The target is a histone deacetylase domain-containing protein.

Target sequence: MALTRPPGHHAGAAFFGGYCFLNNAALAAQALRDAGAERVAILDVDYHHGNGTQSIFYERGDVLTVSVHGDPTTEYPFFLGYADEHGAGAGAGANLNLPLAAGTGFAAWTDALEQGIAAIRAFKADAVVIALGVDTYEGDPISKFKLKSADYLQVGRHLASLGLRAVVAMGGGYAVADVGINVANVLEGFGG

Starting minibinder: SPVFVIVTVEYKGEYRTKEADIYANSTTVFNLADDLSVIIQFDVDPDTGRVDFKVEFQFDDPDFDDNGGDFEWQMLFFFDR

Predicted starting complex, target first:
């Protein structure tokens, strides 16, 4: 997840308490649970591992957390995001990390995404929260992945294939002119 | 059917949030500050059913450096499937 700071005087929509402030994917997942979804998946495809999201749900079996991200041996946060982190206690088996090497292009990135989608189907999720950073773009200054703007259309289509009620939370990406194009492409692929 | 959207930014040291339903074949403007808007256009081709989106950040401050790290954003889109 991209760095998120506490809101100033306009924090009325933010949740406070035992959750990470401004972790909107985690808040959306809990809101779906409160609204009656029995099993919720979070699919995080931001460039960096969503360590806060994993930590929030690690001991819960009602929320599956899946992340596709840069390999933490060379990428922030360095200490979490490894493939051997599978959840604990009631959450055992409800976390899946899919780290990818620097220079990963769309084909290999998509193979990891498909593994995440398969895990969500096997979990029998009732709803999905998608945390999508457009910082996997080849033109992004921090990214070591090589996705092109056109690839985001196919990303949207892959995500839509789940056929689930979804909340799509997008952020990240610092090439602001390209961000709008990449966000729009995801939405077009997802919408059909 | 409309898509519910929440736009949150951290801009000039402050968090700002706006929400709205966006409708097919219309343009929605999220006025986050006097000098910052997010514009979302959502179109559906009546003949093909093809969905088009356009998303744009408009900064109207000649002294603001939008790549200087004092701008963060998140958008949440709520889809019924």
């Amino acid at each position: 997840m991209a760095l998120t700071r506490p809101p100033g005087h306009h924090a009325g929509a933010a949740f406070f308490g035992g959750y990470c402030f401004l972790n909107n994917a985690a808040l959306a997942a809990q809101a779906l649970r409160d609204a009656g979804a029995e099993r919720v998946a979070i699919l995080d495809v931001d460039y960096h591992h969503g360590n806060g999201t994993q930590s929030i749900f690690y001991e819960r079996g009602d929320v599956l957390t899946v992340s596709v991200h840069g390999d933490p041996t060379t990428e922030y946060p360095f200490f979490l995001g490894y493939a051997d982190e599978h959840g604990a206690g009631a959450g055992a088996g409800a976390n899946l990390n899919l780290p990818l090497a620097a220079g990963t292009g769309f084909a290999a990135w998509t193979d990891a995404l498909e593994q995440g989608i398969a895990a969500i189907r096997a979990f029998k999720a009732d709803a999905v929260v998608i945390a999508l950073g457009v910082d996997t773009y080849e033109g992004d200054p921090i990214s070591k992945f090589k996705l092109k703007s056109a690839d985001y259309l196919q990303v949207g289509r892959h995500l839509a294939s789940l056929g689930l009620r979804a909340v799509v939370a997008m952020g990240g990406g610092y090439a602001v002119a390209d961000v709008g194009i990449n966000v729009a492409n995801v939405l077009e692929g997802f919408g059909g | 059917s409309p898509v519910f959207v929440i736009v949150t930014v951290e801009y000039k040291g402050e968090y700002r949030t706006k929400e709205a339903d966006i409708y097919a074949n219309s343009t929605t403007v999220f006025n986050l500050a006097d000098d910052l808007s997010v514009i979302i256009q959502f179109d559906v081709d009546p003949d093909t059913g093809r969905v088009d989106f356009k998303v744009e950040f408009q900064f109207d401050d000649p002294d603001f450096d939008d790549n200087g790290g004092d701008f963060e954003w998140q958008m949440l889109f709520f889809f019924d499937r």

All structures and binding effects here are computed, not measured, and may be mistaken.

Trial 1 is p.Met75Val/p.Leu76Tyr, and our calculations indicate that it disfavors complex formation relative to the starting design. Both positions lie in binder strand 6, which pairs with a target strand. Val75 keeps the backbone hydrogen bond to target Met170, while Tyr76 keeps leucine's contacts with target Asn24, Val167 and Ala169 and adds Ala28. However, the binder shifts, and its Val55 and Phe57 lose target Val183 and Val179, respectively. The larger ring may be displacing the binder, though either change could be responsible. The starting design remains the current lead.

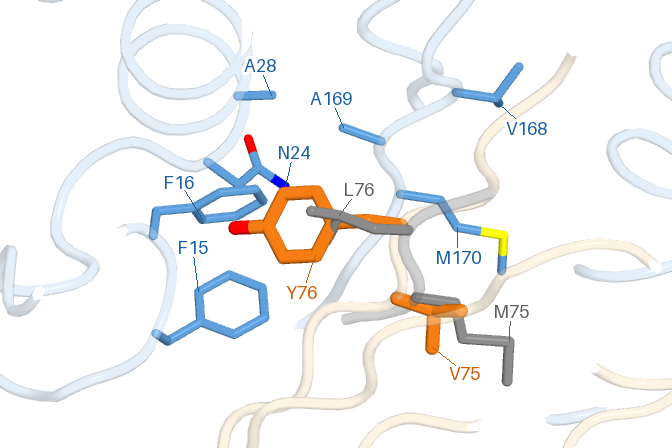
p.Met75Val/p.Leu76Tyr near target Asn24, Ala28, Ala169 and Met170, with old side chains in gray, new ones in orange and target residues in blue. Dashes in these pictures mark polar contacts in a single prediction; the text counts only contacts that most of the models share.

In trial 2, the p.Glu72Asp/p.Met75Ile variant is expected to bind more weakly than the current lead. Binder Asp72, also in strand 6, retains the hydrogen bond to target Tyr174 and adds contact with Phe21. Ile75 preserves the backbone pairing, but binder Trp73 loses target Val134. Both trials so far put a beta-branched residue at 75, so flexible methionine may fit better there, although neither isolates that change. The pair is dropped.

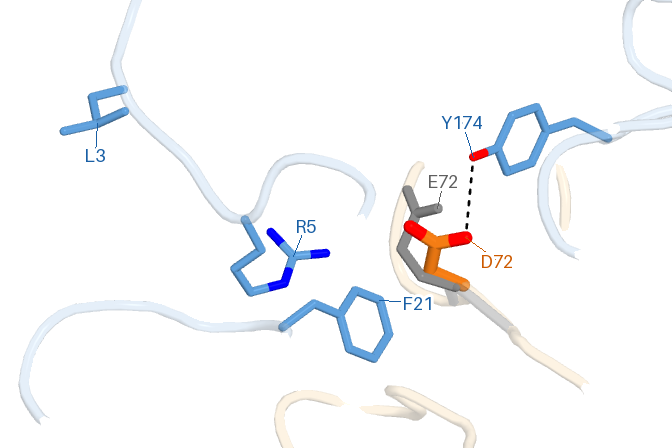
p.Glu72Asp beside target Phe21 and Tyr174.

With p.Phe53Trp/p.Glu72Met in trial 3, the modelled association seems to improve. In binder strand 5, Trp53 lies against target Ala184, Leu187 and Glu188 as phenylalanine does, though without the backbone hydrogen bond to Glu188. Met72 leaves target Tyr174, giving up that hydrogen bond, and rests on Phe21. A broader ring on the target helix and an uncharged side chain beside an aromatic could both bury more nonpolar surface, but their contributions cannot be separated. This variant becomes the current lead.

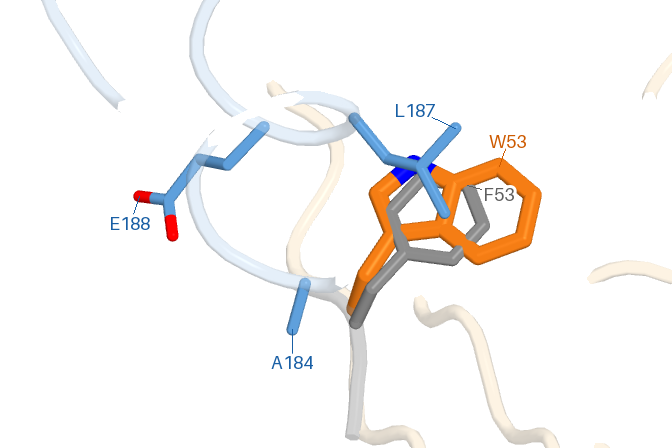
p.Phe53Trp with target Ala184, Leu187 and Glu188.

Trial 4 is p.Leu76Thr, which our calculations indicate is neutral toward complex formation. The smaller side chain still meets target Ala169 but no longer reaches Asn24. Elsewhere, binder Thr8 and Tyr15 pick up target Phe16, and Tyr15 loses Phe21. These exchanges may cancel, and position 76 apparently does not need leucine's full bulk. The current lead keeps Leu76.

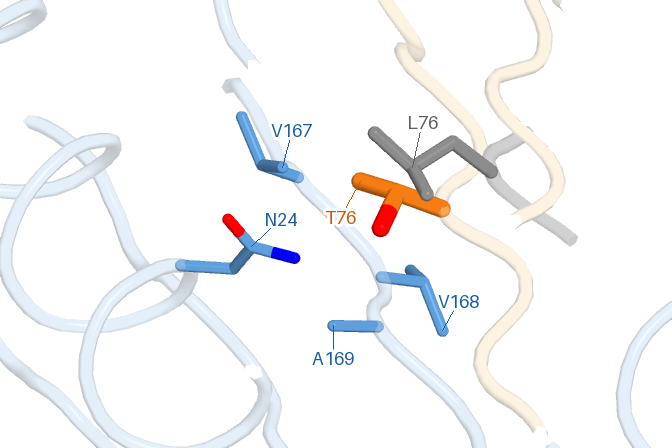
p.Leu76Thr near target Asn24, Val167 and Ala169.

The p.Lys54Phe/p.Trp73Leu variant of trial 5 is predicted to bind on par with the current lead. Binder Lys54, in strand 5, only grazes target Ala184, and Phe54 finds no lasting partner. Leu73 gives up the tryptophan's contacts with target Val134, Met170, Gly171, Val179 and Val183, but forms a backbone hydrogen bond with Gly172. Target Val183 trades binder Val55 for Met75, and binder Phe57 loses target Val179. Longer strand pairing may compensate for a surprising loss of packing. Neither change is kept.

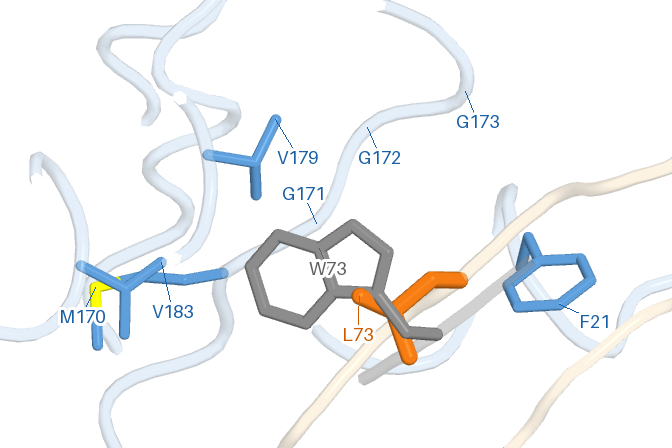
p.Trp73Leu among target Met170, Gly172, Val179 and Val183.

With p.Phe42Arg in trial 6, the predicted association seems to strengthen. Phe42, in binder strand 4, has no consistent contact with the target, whereas Arg42 hydrogen-bonds to the backbone of target Gly192, the last residue of the chain shown. Binder Trp53 and Phe79 also close in on Gly192, and Trp73 gains a backbone hydrogen bond with target Gly172. A long, positive hydrogen-bond donor plausibly suits the exposed oxygens at a chain end, although that site would differ if the full protein continues beyond it. Arg42 joins Trp53 and Met72 in the current lead.

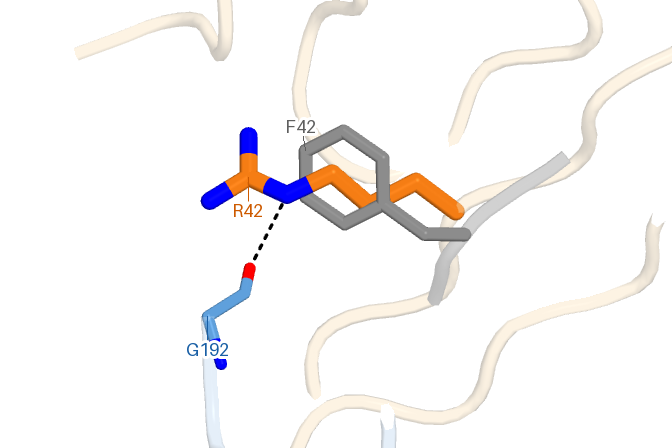
p.Phe42Arg and target Gly192.

For trial 7, p.Val51Arg, our calculations indicate no real effect on complex formation. Val51, in binder strand 5, touches target Gly192. Arginine keeps that contact and both touches Gly191 and hydrogen-bonds to its backbone. Farther along the strand, however, binder Phe57 and Phe59 lose target Val179 and Val176, so a gain at one end may be paid for at the other. Val51 stays.

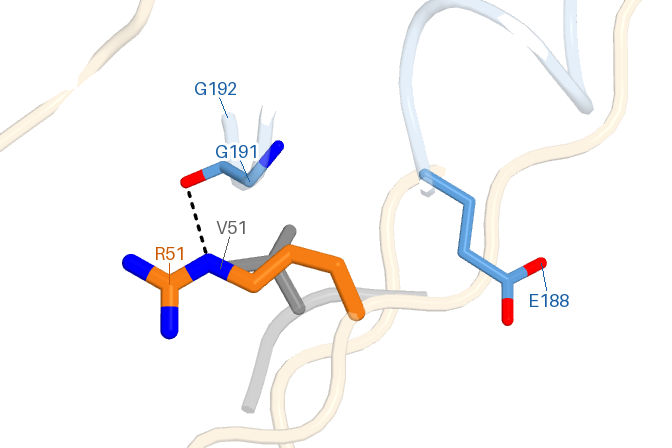
p.Val51Arg near target Glu188, Gly191 and Gly192.

Trial 8 gives the p.Phe78Leu/p.Phe79Leu variant, expected to show weaker binding than the current lead. At this end of binder strand 6, Leu78 touches target Arg165 in place of Val167. Leu79 retains the backbone bond to target Ala166 and contacts with Val168, Leu187 and Phe190, but falls short of Gly192. Binder Arg81 also loses its hydrogen bond to target Phe190, and Trp73 swaps its backbone pairing with target Gly172 for a bond to Gly173. One or both phenyl rings probably fill this surface better than leucine, and both are retained.

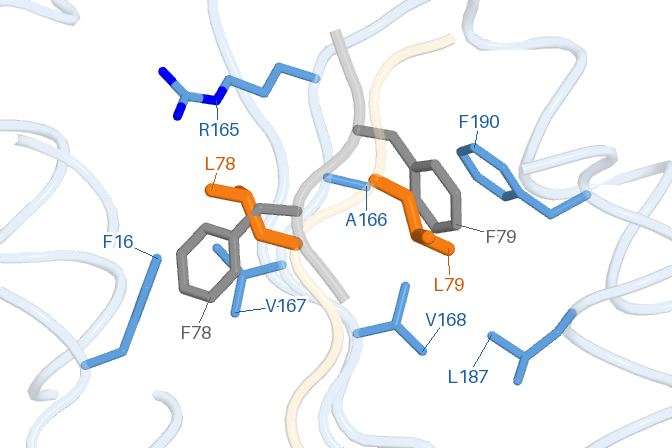
p.Phe78Leu/p.Phe79Leu with target Arg165, Val167, Val168, Leu187 and Phe190.

With p.Val55Ala in trial 9, the computed association seems to deteriorate. Val55 reaches from binder strand 5 to Gly180 and Val183 on the target helix, while alanine reaches only Val183. Binder Phe59 and Phe71 also lose target Val176, and Trp73 loses its backbone pairing with target Gly172. Glycine leaves a hollow on a helix surface, and valine's methyl groups likely fill it and help seat the sheet. The current lead is unchanged.

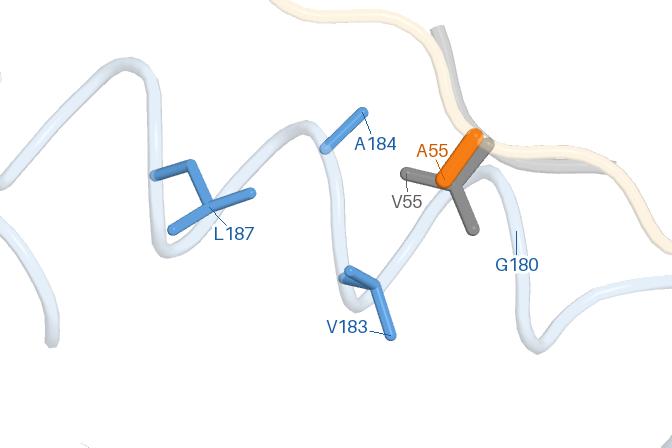
p.Val55Ala facing target Gly180, Val183 and Ala184.

Trial 10 is p.Phe57Trp, and our calculations indicate that complex formation is about as favorable as before. Phe57, in binder strand 5, covers target Val176 and Val179. The indole sits against target Ala175 instead, and binder Met72 gains target Tyr19. This looks like an even exchange of nonpolar contacts, and it is not carried forward.

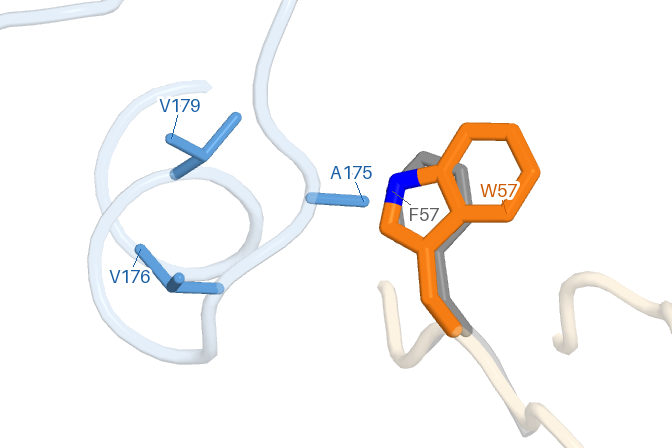
p.Phe57Trp beside target Ala175, Val176 and Val179.

In trial 11, the p.Val51His/p.Phe79Trp variant is predicted to bind far more weakly than the current lead. Binder His51 loses target Gly192 and only brushes Glu188 and Gly191. Trp79 keeps its backbone pairing and its contacts with target Leu187 and Phe190, but leans on Ala166 and Gly191 in place of Val168 and Gly192. Binder Arg42 and Trp53 both lose Gly192 as well, and Trp73 again trades its pairing with target Gly172 for a bond to Gly173. The cluster around the target's chain end seems to come apart, perhaps through crowding by the indole, a poor fit of histidine, or both. The pair is discarded.

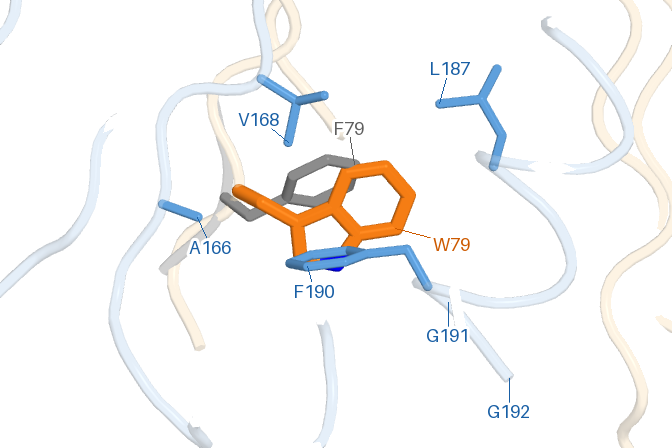
p.Phe79Trp among target Ala166, Val168, Leu187, Phe190 and Gly192.

With p.Gln58Asn in trial 12, the modelled association seems to hold. Neither amide makes a persistent target contact from this spot in binder strand 5, so shortening the side chain presumably has little to disturb. Gln58 stays.

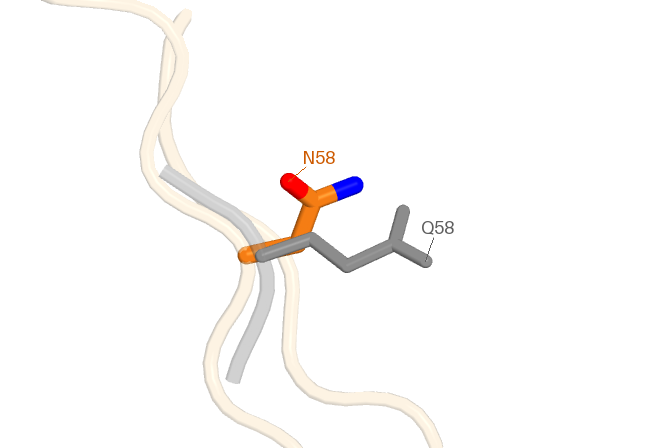
p.Gln58Asn, with no target residue near enough to be drawn.

Trial 13 is p.Trp53Tyr/p.Trp73Phe, which by our calculations neither favors nor disfavors complex formation. Binder Tyr53 preserves the contacts with target Ala184, Leu187 and Gly192 and adds a hydrogen bond to the Gly192 backbone. Phe73 loses target Val134, Met170 and the additional hydrogen bond to Gly172, yet keeps the backbone pairing and still meets Gly171, Val179 and Val183. Smaller aromatics appear adequate at both positions, but the current lead keeps its tryptophans.

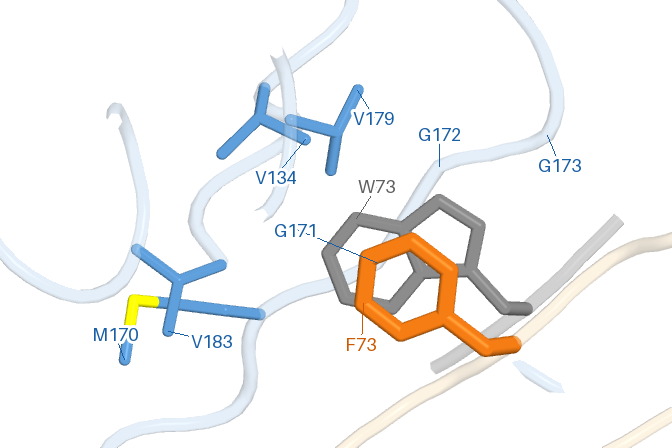
p.Trp73Phe with target Val134, Met170, Gly172, Val179 and Val183.

The p.Asn67Asp variant of trial 14 is expected to bind about as well as the current lead. From a binder loop, Asn67 hydrogen-bonds to the backbone of target Ala175, whereas aspartate merely skims Tyr174. Binder Phe57, Phe59 and Phe71 move from target Val179 and Val176 to Ala175 and Tyr174. Either the loop's bond contributes little or the repacking makes up for it. Asn67 is retained.

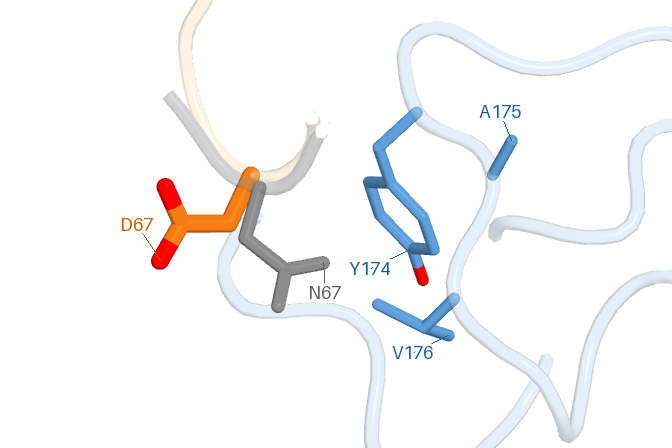
p.Asn67Asp near target Tyr174, Ala175 and Val176.

With p.Trp73Phe alone in trial 15, the predicted association seems unchanged. Binder Phe73 keeps the backbone pairing with target Gly172 and contacts with Gly171 and Val179. It loses target Val134, Met170, Val183 and the extra bond to Gly172, while binder Phe57 loses Val179. As in trials 5 and 13, the indole's long reach appears dispensable. The change is not adopted.

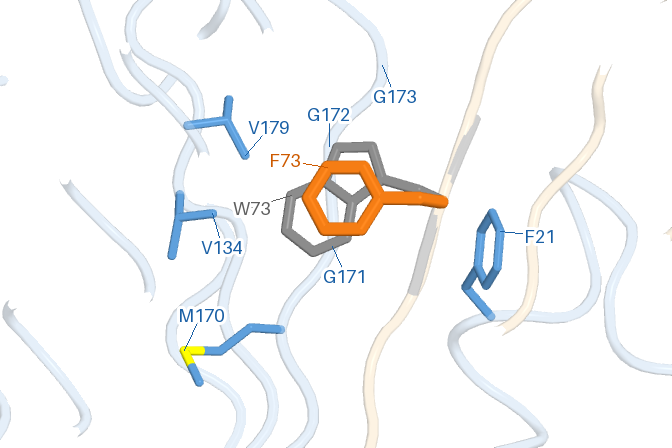
p.Trp73Phe among target Val134, Met170, Gly171, Gly172 and Val179.

The best design overall is the one from trial 6, carrying p.Phe42Arg/p.Phe53Trp/p.Glu72Met. Its predicted binding is far better than that of the start, and its interface is modelled with confidence.

Final minibinder: SPVFVIVTVEYKGEYRTKEADIYANSTTVFNLADDLSVIIQRDVDPDTGRVDWKVEFQFDDPDFDDNGGDFMWQMLFFFDR

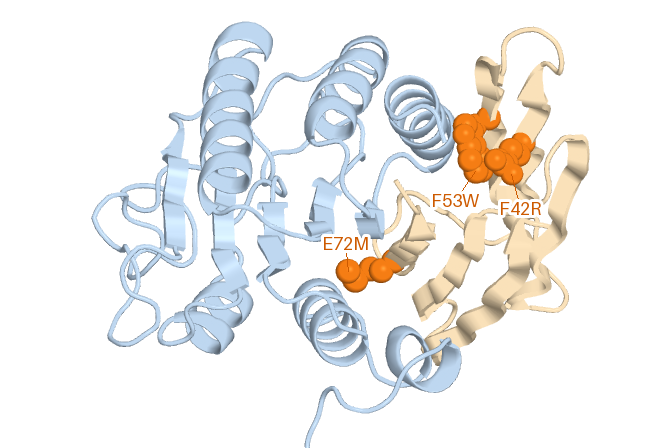
The final complex, with the target in pale blue, the binder in pale orange and the side chains of p.Phe42Arg/p.Phe53Trp/p.Glu72Met as orange spheres.

For this target, the predictions favor a binder strand whose positions 73, 75, 77 and 79 pair backbone to backbone with target Gly172, Met170, Val168 and Ala166, backed by nonpolar side chains against the neighboring target helix. That means valine at binder 55 over target Gly180, an aromatic at 53 against target Ala184 and Leu187, and phenylalanines at 78 and 79. Binder Phe77 also lies against the helix but is never varied. Arginine is favored at 42, where it reaches the target's chain end, and methionine at 72 is favored in combination with Trp53.

The predictions leave room for a smaller hydrophobic residue at binder 73, arginine at 51, tryptophan at 57, threonine at 76 and conservative swaps at 58 and 67, none with a clear gain. They argue against shrinking Val55 to alanine and, on the evidence of paired changes only, against leucines at 78 and 79 or a beta-branched residue at 75 alongside Tyr76 or Asp72. Most strongly disfavored is His51 together with Trp79, a combination that strips away the binder's modelled contacts with target Gly192.